Editing a minibinder against a bacterial DUF4440 protein

A loop phenylalanine, flanked by a leucine and a methionine from a nearby helix, marked the site on the target, a bacterial DUF4440 domain-containing protein. All complexes described here were modeled, and all binding outcomes were predicted from them rather than measured.

Target sequence: MTKAQWAAGMKDPTNVAAQSKDMADDYTEFNAQFATRLDGKEMNSRLAEASAKDASRGIAAEMTNPKVQVYNGDVAILTYNYVGMTRDKDGKTEPNRAKSTRVYVKKGDKWMLVHANFAADPLPKD

Starting binder, 69 residues: SIDDLSDEELLKFLSSIDDESFEKLMLSITDTETLNRVALVILDGNAEKIQRFMKKRKKKNGIFYFFFR

Binder residues Met26, Leu35, Ile50, Phe53 and Met54 initially surrounded that phenylalanine, target Phe34. The binder's third helix lay along target Met43, Arg46 and Leu47, its fourth reached target Gln33 and Asp54, and an aromatic tail extended toward the target's strands. Each round edited the template, meaning the best binder so far, and was judged against it.

Round 1 put isoleucine in place of Leu43 and leucine in place of Phe67, and was disfavored by the calculation. In the third helix, isoleucine still met target Arg46 and Leu47. The tail leucine, however, lost the ring's packing on target Pro13, Val16, Gln19 and Ala52, and the pose shifted.

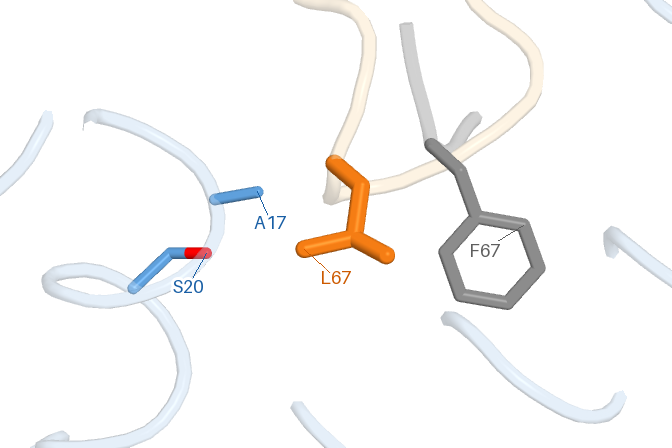
Leucine (orange) in place of Phe67 (gray), with target Ala17 and Ser20 (blue) and the old binder laid onto the new pose. Each close-up shows one of several predicted models, with close polar atoms joined by dashes; a bond that most other predictions lack is treated as absent in the text.

Phenylalanine in place of Leu43 and valine in place of Ile63 were strongly disfavored in round 2. The original side chains had rested on target Arg46 and Leu47 and on target Ala120, respectively. The variant could not be placed reliably, so neither edit could be singled out.

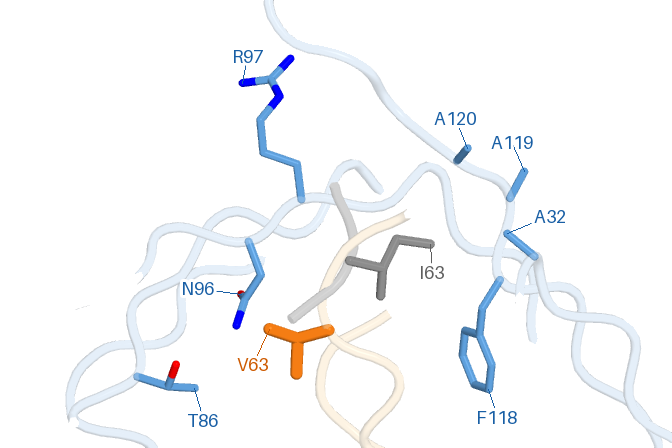
Valine in place of Ile63, laid onto the earlier pose, with target Ala32, Phe118 and Ala120.

Round 3, with methionine in place of Ile50 and glutamate in place of Gly62, was disfavored. Methionine preserved the fourth helix's contact with target Phe34 and Leu47, and glutamate paired its backbone with target Arg97. Binder Asn36 lost a hydrogen bond to the backbone of target Asp39, but the contacts offered no clear cause.

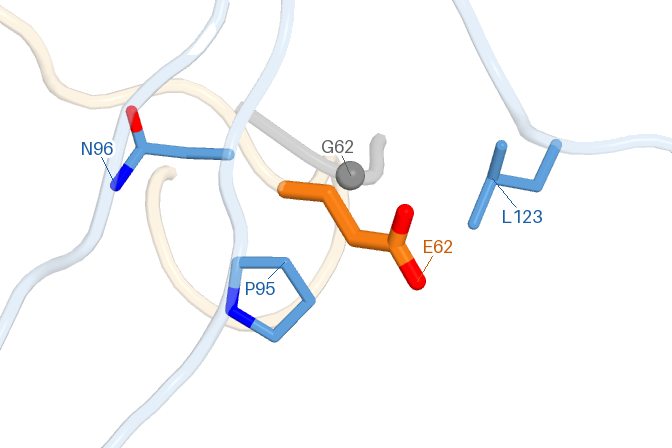
Glutamate in place of Gly62, with target Pro95, Asn96 and Leu123.

In round 4, tyrosine in place of both Leu35 and Phe64 was strongly disfavored. Tyr64 gained contacts with target Ser56 and Thr86. In the third helix, Tyr35 exchanged target Leu38 for Ala35, while binder Met26 left target Phe34 and binder Thr30 lost its bond to target Thr36. The larger ring may have crowded its neighbors off this loop.

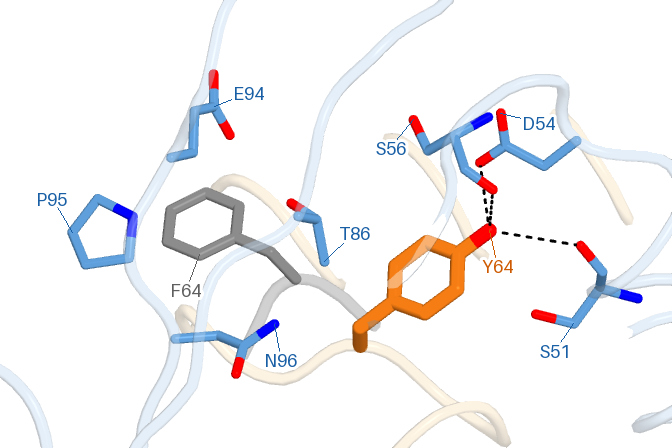
Tyrosine in place of Phe64, with target Ser56, Thr86 and Asn96.

Round 5 introduced proline in place of Leu43 and phenylalanine in place of Tyr65, a pair the calculation disfavored. Phe65 retained the tail's packing on target Ser56 and Thr86 and added Arg57. Proline kept target Arg46 but lost Leu47, which binder Ala39 picked up. Lacking an amide hydrogen, proline may also have strained the helix.

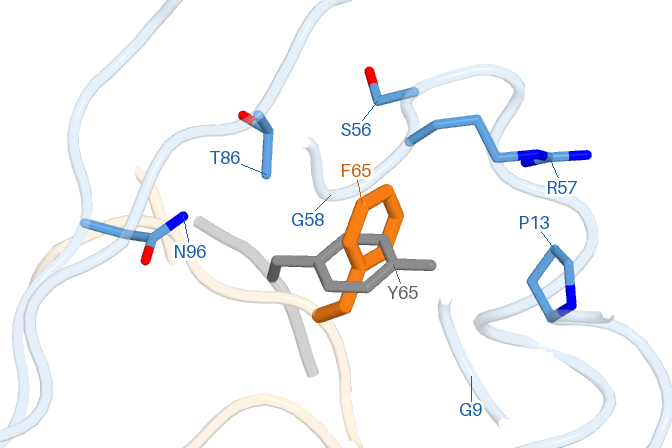
Phenylalanine in place of Tyr65, with target Ser56, Arg57 and Thr86.

Glutamate in place of Leu43, with tyrosine in place of Phe64, was heavily disfavored in round 6. No dependable pose emerged. Phe64 had only grazed target Asn96, whereas Leu43 had covered target Leu47, where a charge would plausibly be costly despite the nearby target Arg46.

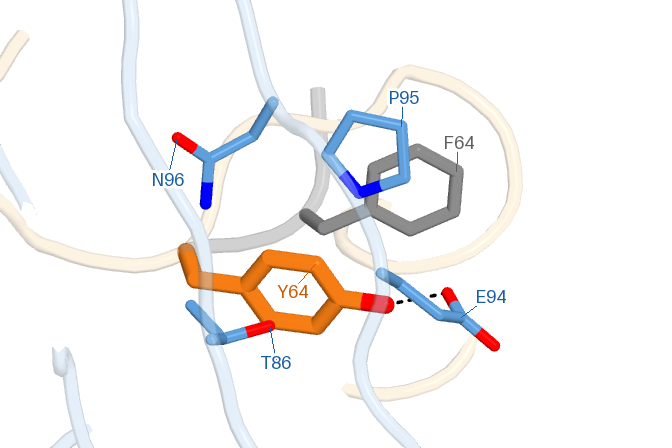
Tyrosine in place of Phe64, with target Thr86, Glu94, Pro95 and Asn96.

Round 7 put glutamate in place of Met54 and leucine in place of Arg69, and the calculation strongly disfavored it. The binder's position became uncertain. Met54 had nestled among target Phe34, Leu47, Ala50 and Ser51, and the terminal Arg69 had formed a salt bridge with target Glu29. Either burying a charge or removing that bridge could have contributed.

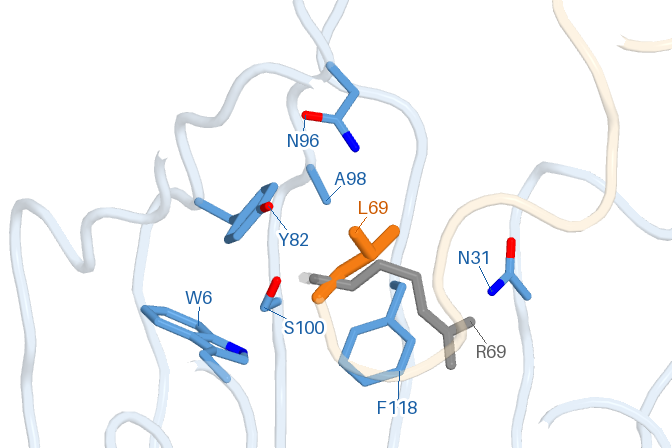
Leucine in place of Arg69, with target Tyr82, Ser100 and Phe118.

Aspartate in place of Leu35 and tyrosine in place of Arg69 were disfavored in round 8. The short aspartate hydrogen-bonded to target Thr36 but no longer reached Phe34 or Leu38. Tyrosine lay against target Tyr82, Ala98 and Phe118, without the bridge to Glu29. Binder Lys55 also lost its bridge to target Asp54, and the gains apparently did not cover the losses.

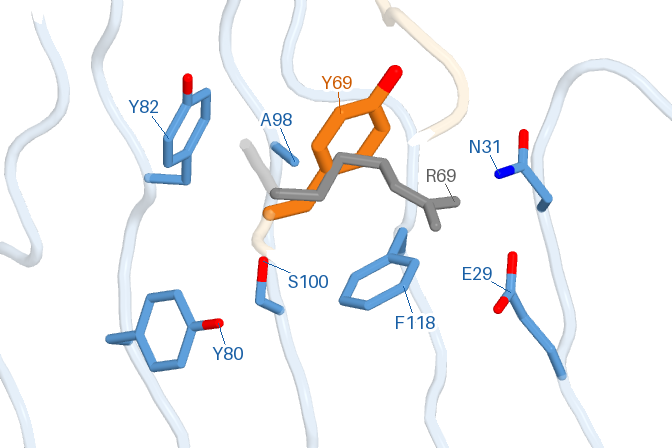
Tyrosine in place of Arg69, with target Glu29, Tyr82 and Phe118.

In round 9, tyrosine in place of Phe68 and glutamine in place of Arg69 were neither favored nor disfavored. Phe68 had packed on target residues including Trp6, Met10 and Tyr82, yet tyrosine found no lasting partner, and glutamine gave up the Glu29 bridge. Either these tail contacts mattered little, or a new backbone bond between binder Gly62 and target Arg97 helped compensate.

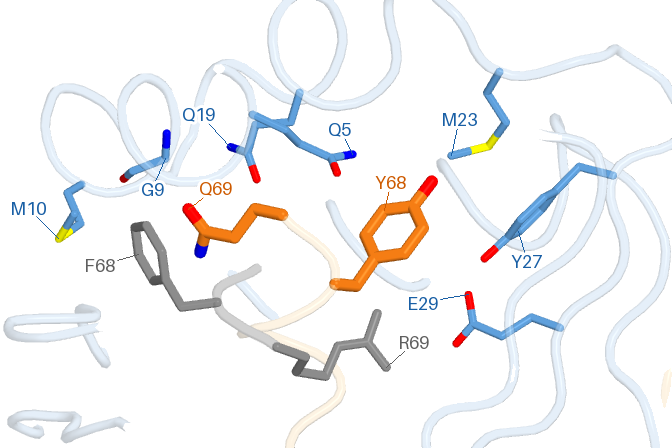
Tyrosine in place of Phe68 and glutamine in place of Arg69, with target Met10, Gln19 and Glu29 and the old binder laid onto the new pose.

Round 10 put glutamate in place of Lys58 and serine in place of Phe67, and was favored by the calculation. Position 58, in the fourth helix, stayed at the fringe near target Gln33, while serine surrendered the ring's packing around target Pro13 and Val16. Elsewhere, binder Thr32 bonded to target Thr36, binder Gly62 paired with target Arg97, and binder Ile63 reached target Ala98, although the bridge to target Asp54 lapsed. A less bulky tail may have settled better along the strands, but neither edit was tested alone. Both entered the template.

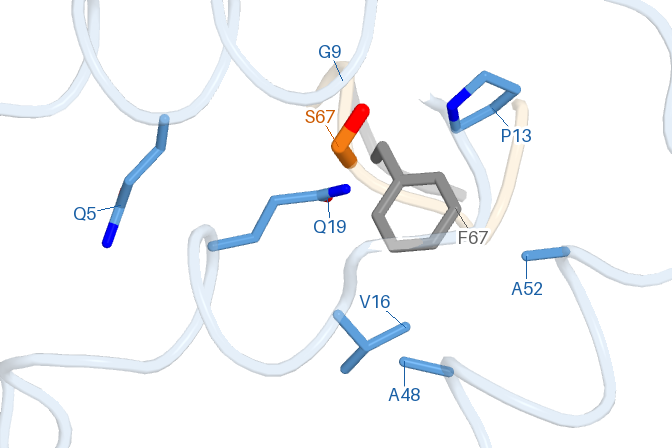
Serine in place of Phe67, with target Pro13, Val16, Gln19 and Ala52.

Tyrosine in place of Leu35 and lysine in place of Arg57 were strongly disfavored in round 11. Lysine kept arginine's contact with target Gln33, and tyrosine bonded to the backbone of target Ala35. As in round 4, however, binder Met26 and Thr30 lost target Phe34 and Thr36, strengthening the inference that a ring at 35 was too bulky.

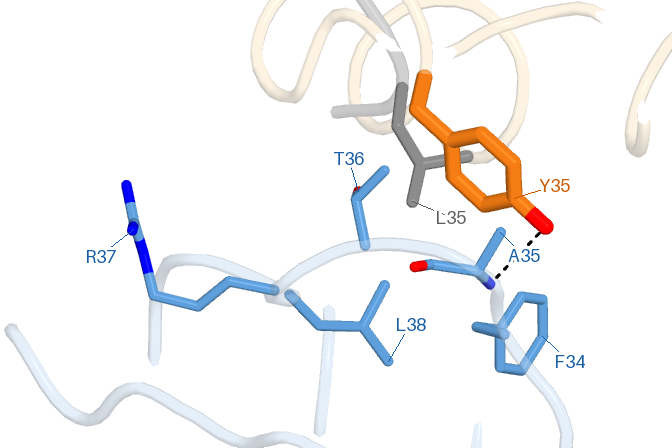
Tyrosine in place of Leu35, with the target loop from Phe34 to Leu38.

Round 12 introduced glutamine in place of Leu35 and histidine in place of Phe68, a pair the calculation favored. Glutamine kept the packing on target Phe34 and Thr36 while hydrogen-bonding to the Thr36 side chain and the backbone of Ala35, Thr36 and Arg37. A slender amide that both donates and accepts hydrogen bonds probably suited this exposed backbone. Histidine engaged target Trp6 and Gly9, whereas Phe68 had by then only skimmed the surface. The bridge to target Asp54 returned, though binder Thr30 and Asn36 lost bonds to the loop. Both edits were carried forward, their separate contributions unresolved.

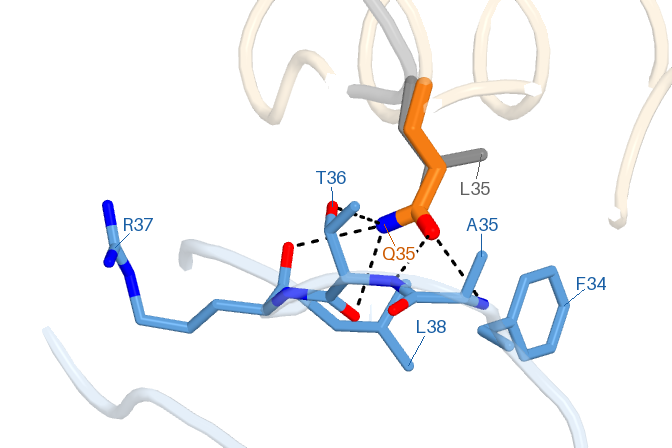
Glutamine in place of Leu35, with the target loop from Phe34 to Leu38.

Glutamate in place of Thr30 and asparagine in place of His68 left the prediction about level in round 13. Loop position 30 remained marginal to target Thr36. Asparagine relinquished target Trp6 and Gly9, suggesting that histidine's contacts were dispensable, but the template was retained.

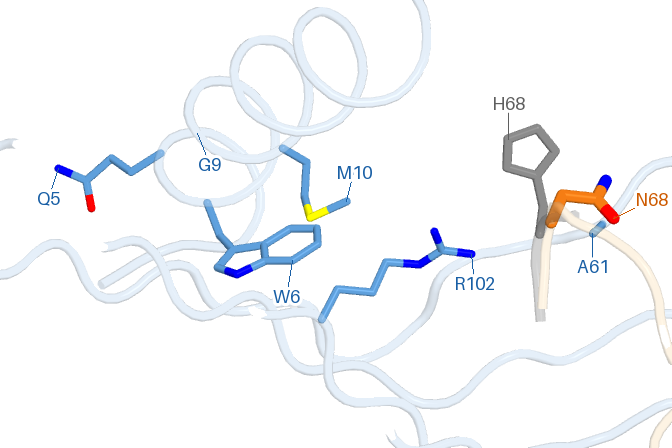
Asparagine in place of His68, with target Trp6, Gly9 and Arg102.

Round 14, with methionine in place of Ile63 and phenylalanine in place of Tyr65, made little difference to the calculation. Methionine added packing on target Arg97 and Phe118 but lost backbone bonds to Gln33 and Asn96. Phe65 did not maintain the contacts that tyrosine now made with target Phe34 and Ser51. Gains and losses may have cancelled.

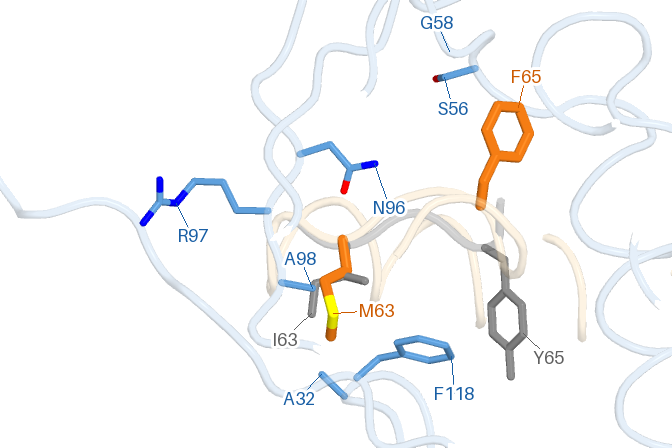
Methionine in place of Ile63 and phenylalanine in place of Tyr65, with target Arg97, Ala98 and Phe118.

In round 15, tryptophan in place of Asp44 and tyrosine in place of Arg57 were heavily disfavored. The model gave no trustworthy arrangement. Asp44 had formed a salt bridge with target Arg46, and Arg57 had leaned on target Gln33, so lost charge pairing or added bulk on the helices may have been responsible.

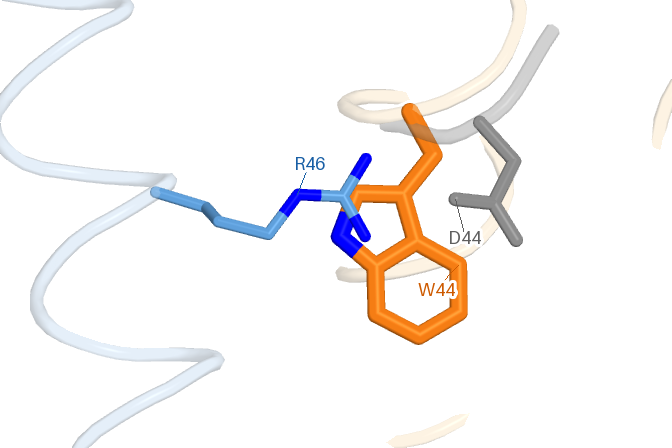
Tryptophan in place of Asp44, laid onto the earlier pose, with target Arg46.

Serine in place of Ile29 and tyrosine in place of Gly62 were disfavored in round 16. Serine, like isoleucine, only brushed target Ala35 and Thr36. Tyrosine kept the backbone bond to target Arg97 and added packing on Pro95 and Leu123. These loop contacts did not explain the result.

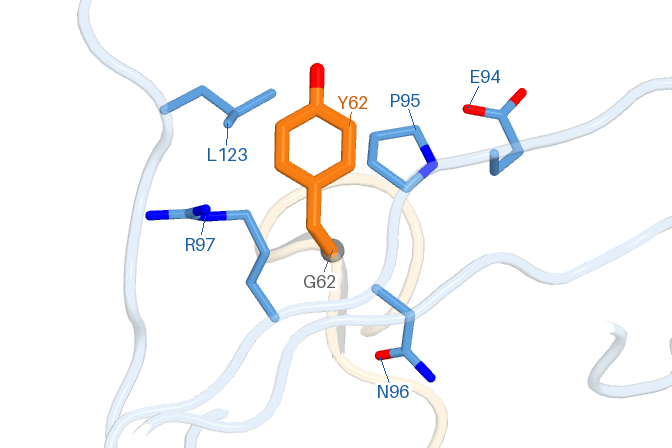
Tyrosine in place of Gly62, with target Pro95, Arg97 and Leu123.

Round 17 put methionine in place of Tyr65 and histidine in place of Arg69, and the calculation was largely indifferent. Methionine let go of target Phe34, and histidine traded target Glu29, Tyr80, Ser100 and Phe118 for a backbone bond to Trp6. The end of the tail again appeared tolerant.

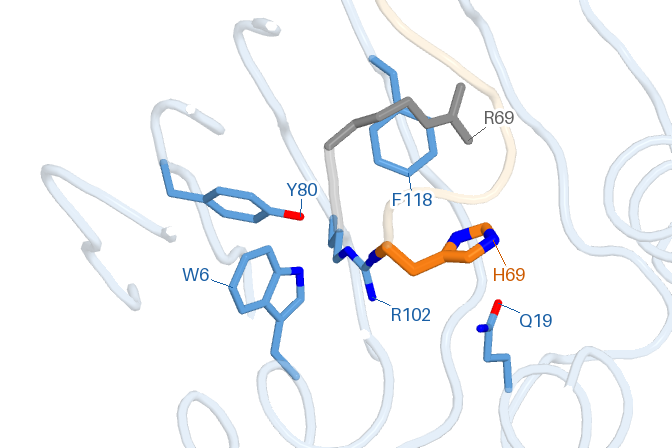
Histidine in place of Arg69, with target Trp6, Tyr80 and Phe118 and the old binder laid onto the new pose.

Proline in place of Asn36 and leucine in place of Phe66 were strongly disfavored in round 18. Proline still touched target Met43 but lost the hydrogen bond to Asp39, and leucine left target Pro13. Binder Thr32, Gln35 and Leu40 also lost contacts, as might follow if proline distorted the third helix.

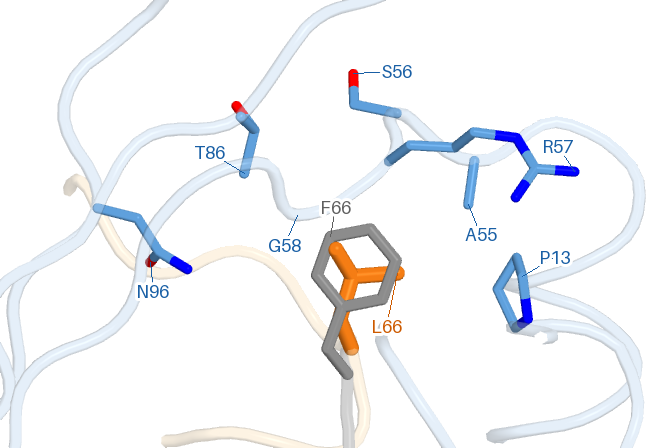
Leucine in place of Phe66, with target Pro13, Ser56, Gly58 and Thr86.

The best design overall was the template from round 12, with glutamine in place of Leu35, glutamate in place of Lys58, serine in place of Phe67 and histidine in place of Phe68. The calculation favored it over the start and modeled its interface with confidence.

Final sequence: SIDDLSDEELLKFLSSIDDESFEKLMLSITDTETQNRVALVILDGNAEKIQRFMKKREKKNGIFYFSHR

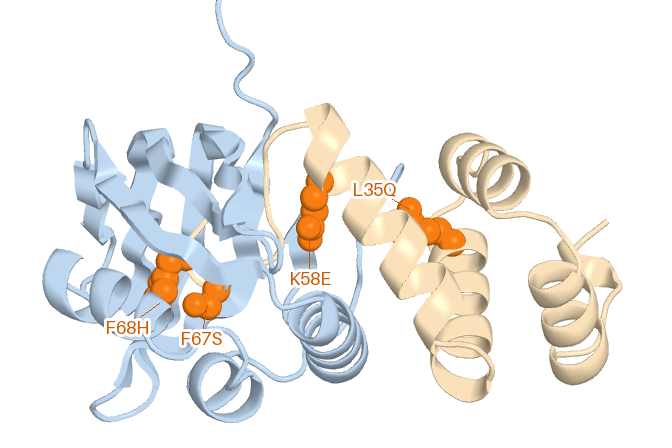
The final complex, with the target pale blue, the binder pale orange and side chains that differ from the start as orange spheres.

Because edits came in pairs, the preferences of single positions remained inferences. The predictions favored a nonpolar cradle for target Phe34, built from binder Met26, Ile50, Phe53 and Met54, with binder Leu40 and Leu43 covering target Met43 and Leu47. Around it they favored polar partners: glutamine at 35 for the target loop's backbone, asparagine at 36 for target Asp39, and aspartate at 44 for target Arg46. In the tail, the favored designs paired the backbone of Gly62 with target Arg97 and held an aliphatic side chain at 63 against target Ala98 and Ala120. Position 67 needed no ring, and 65, 68 and 69 accepted several chemistries. The predictions argued against tyrosine or aspartate at 35, proline in the third helix, replacing Leu43, a charge at 54, and aromatic rings at 44 and 57 together.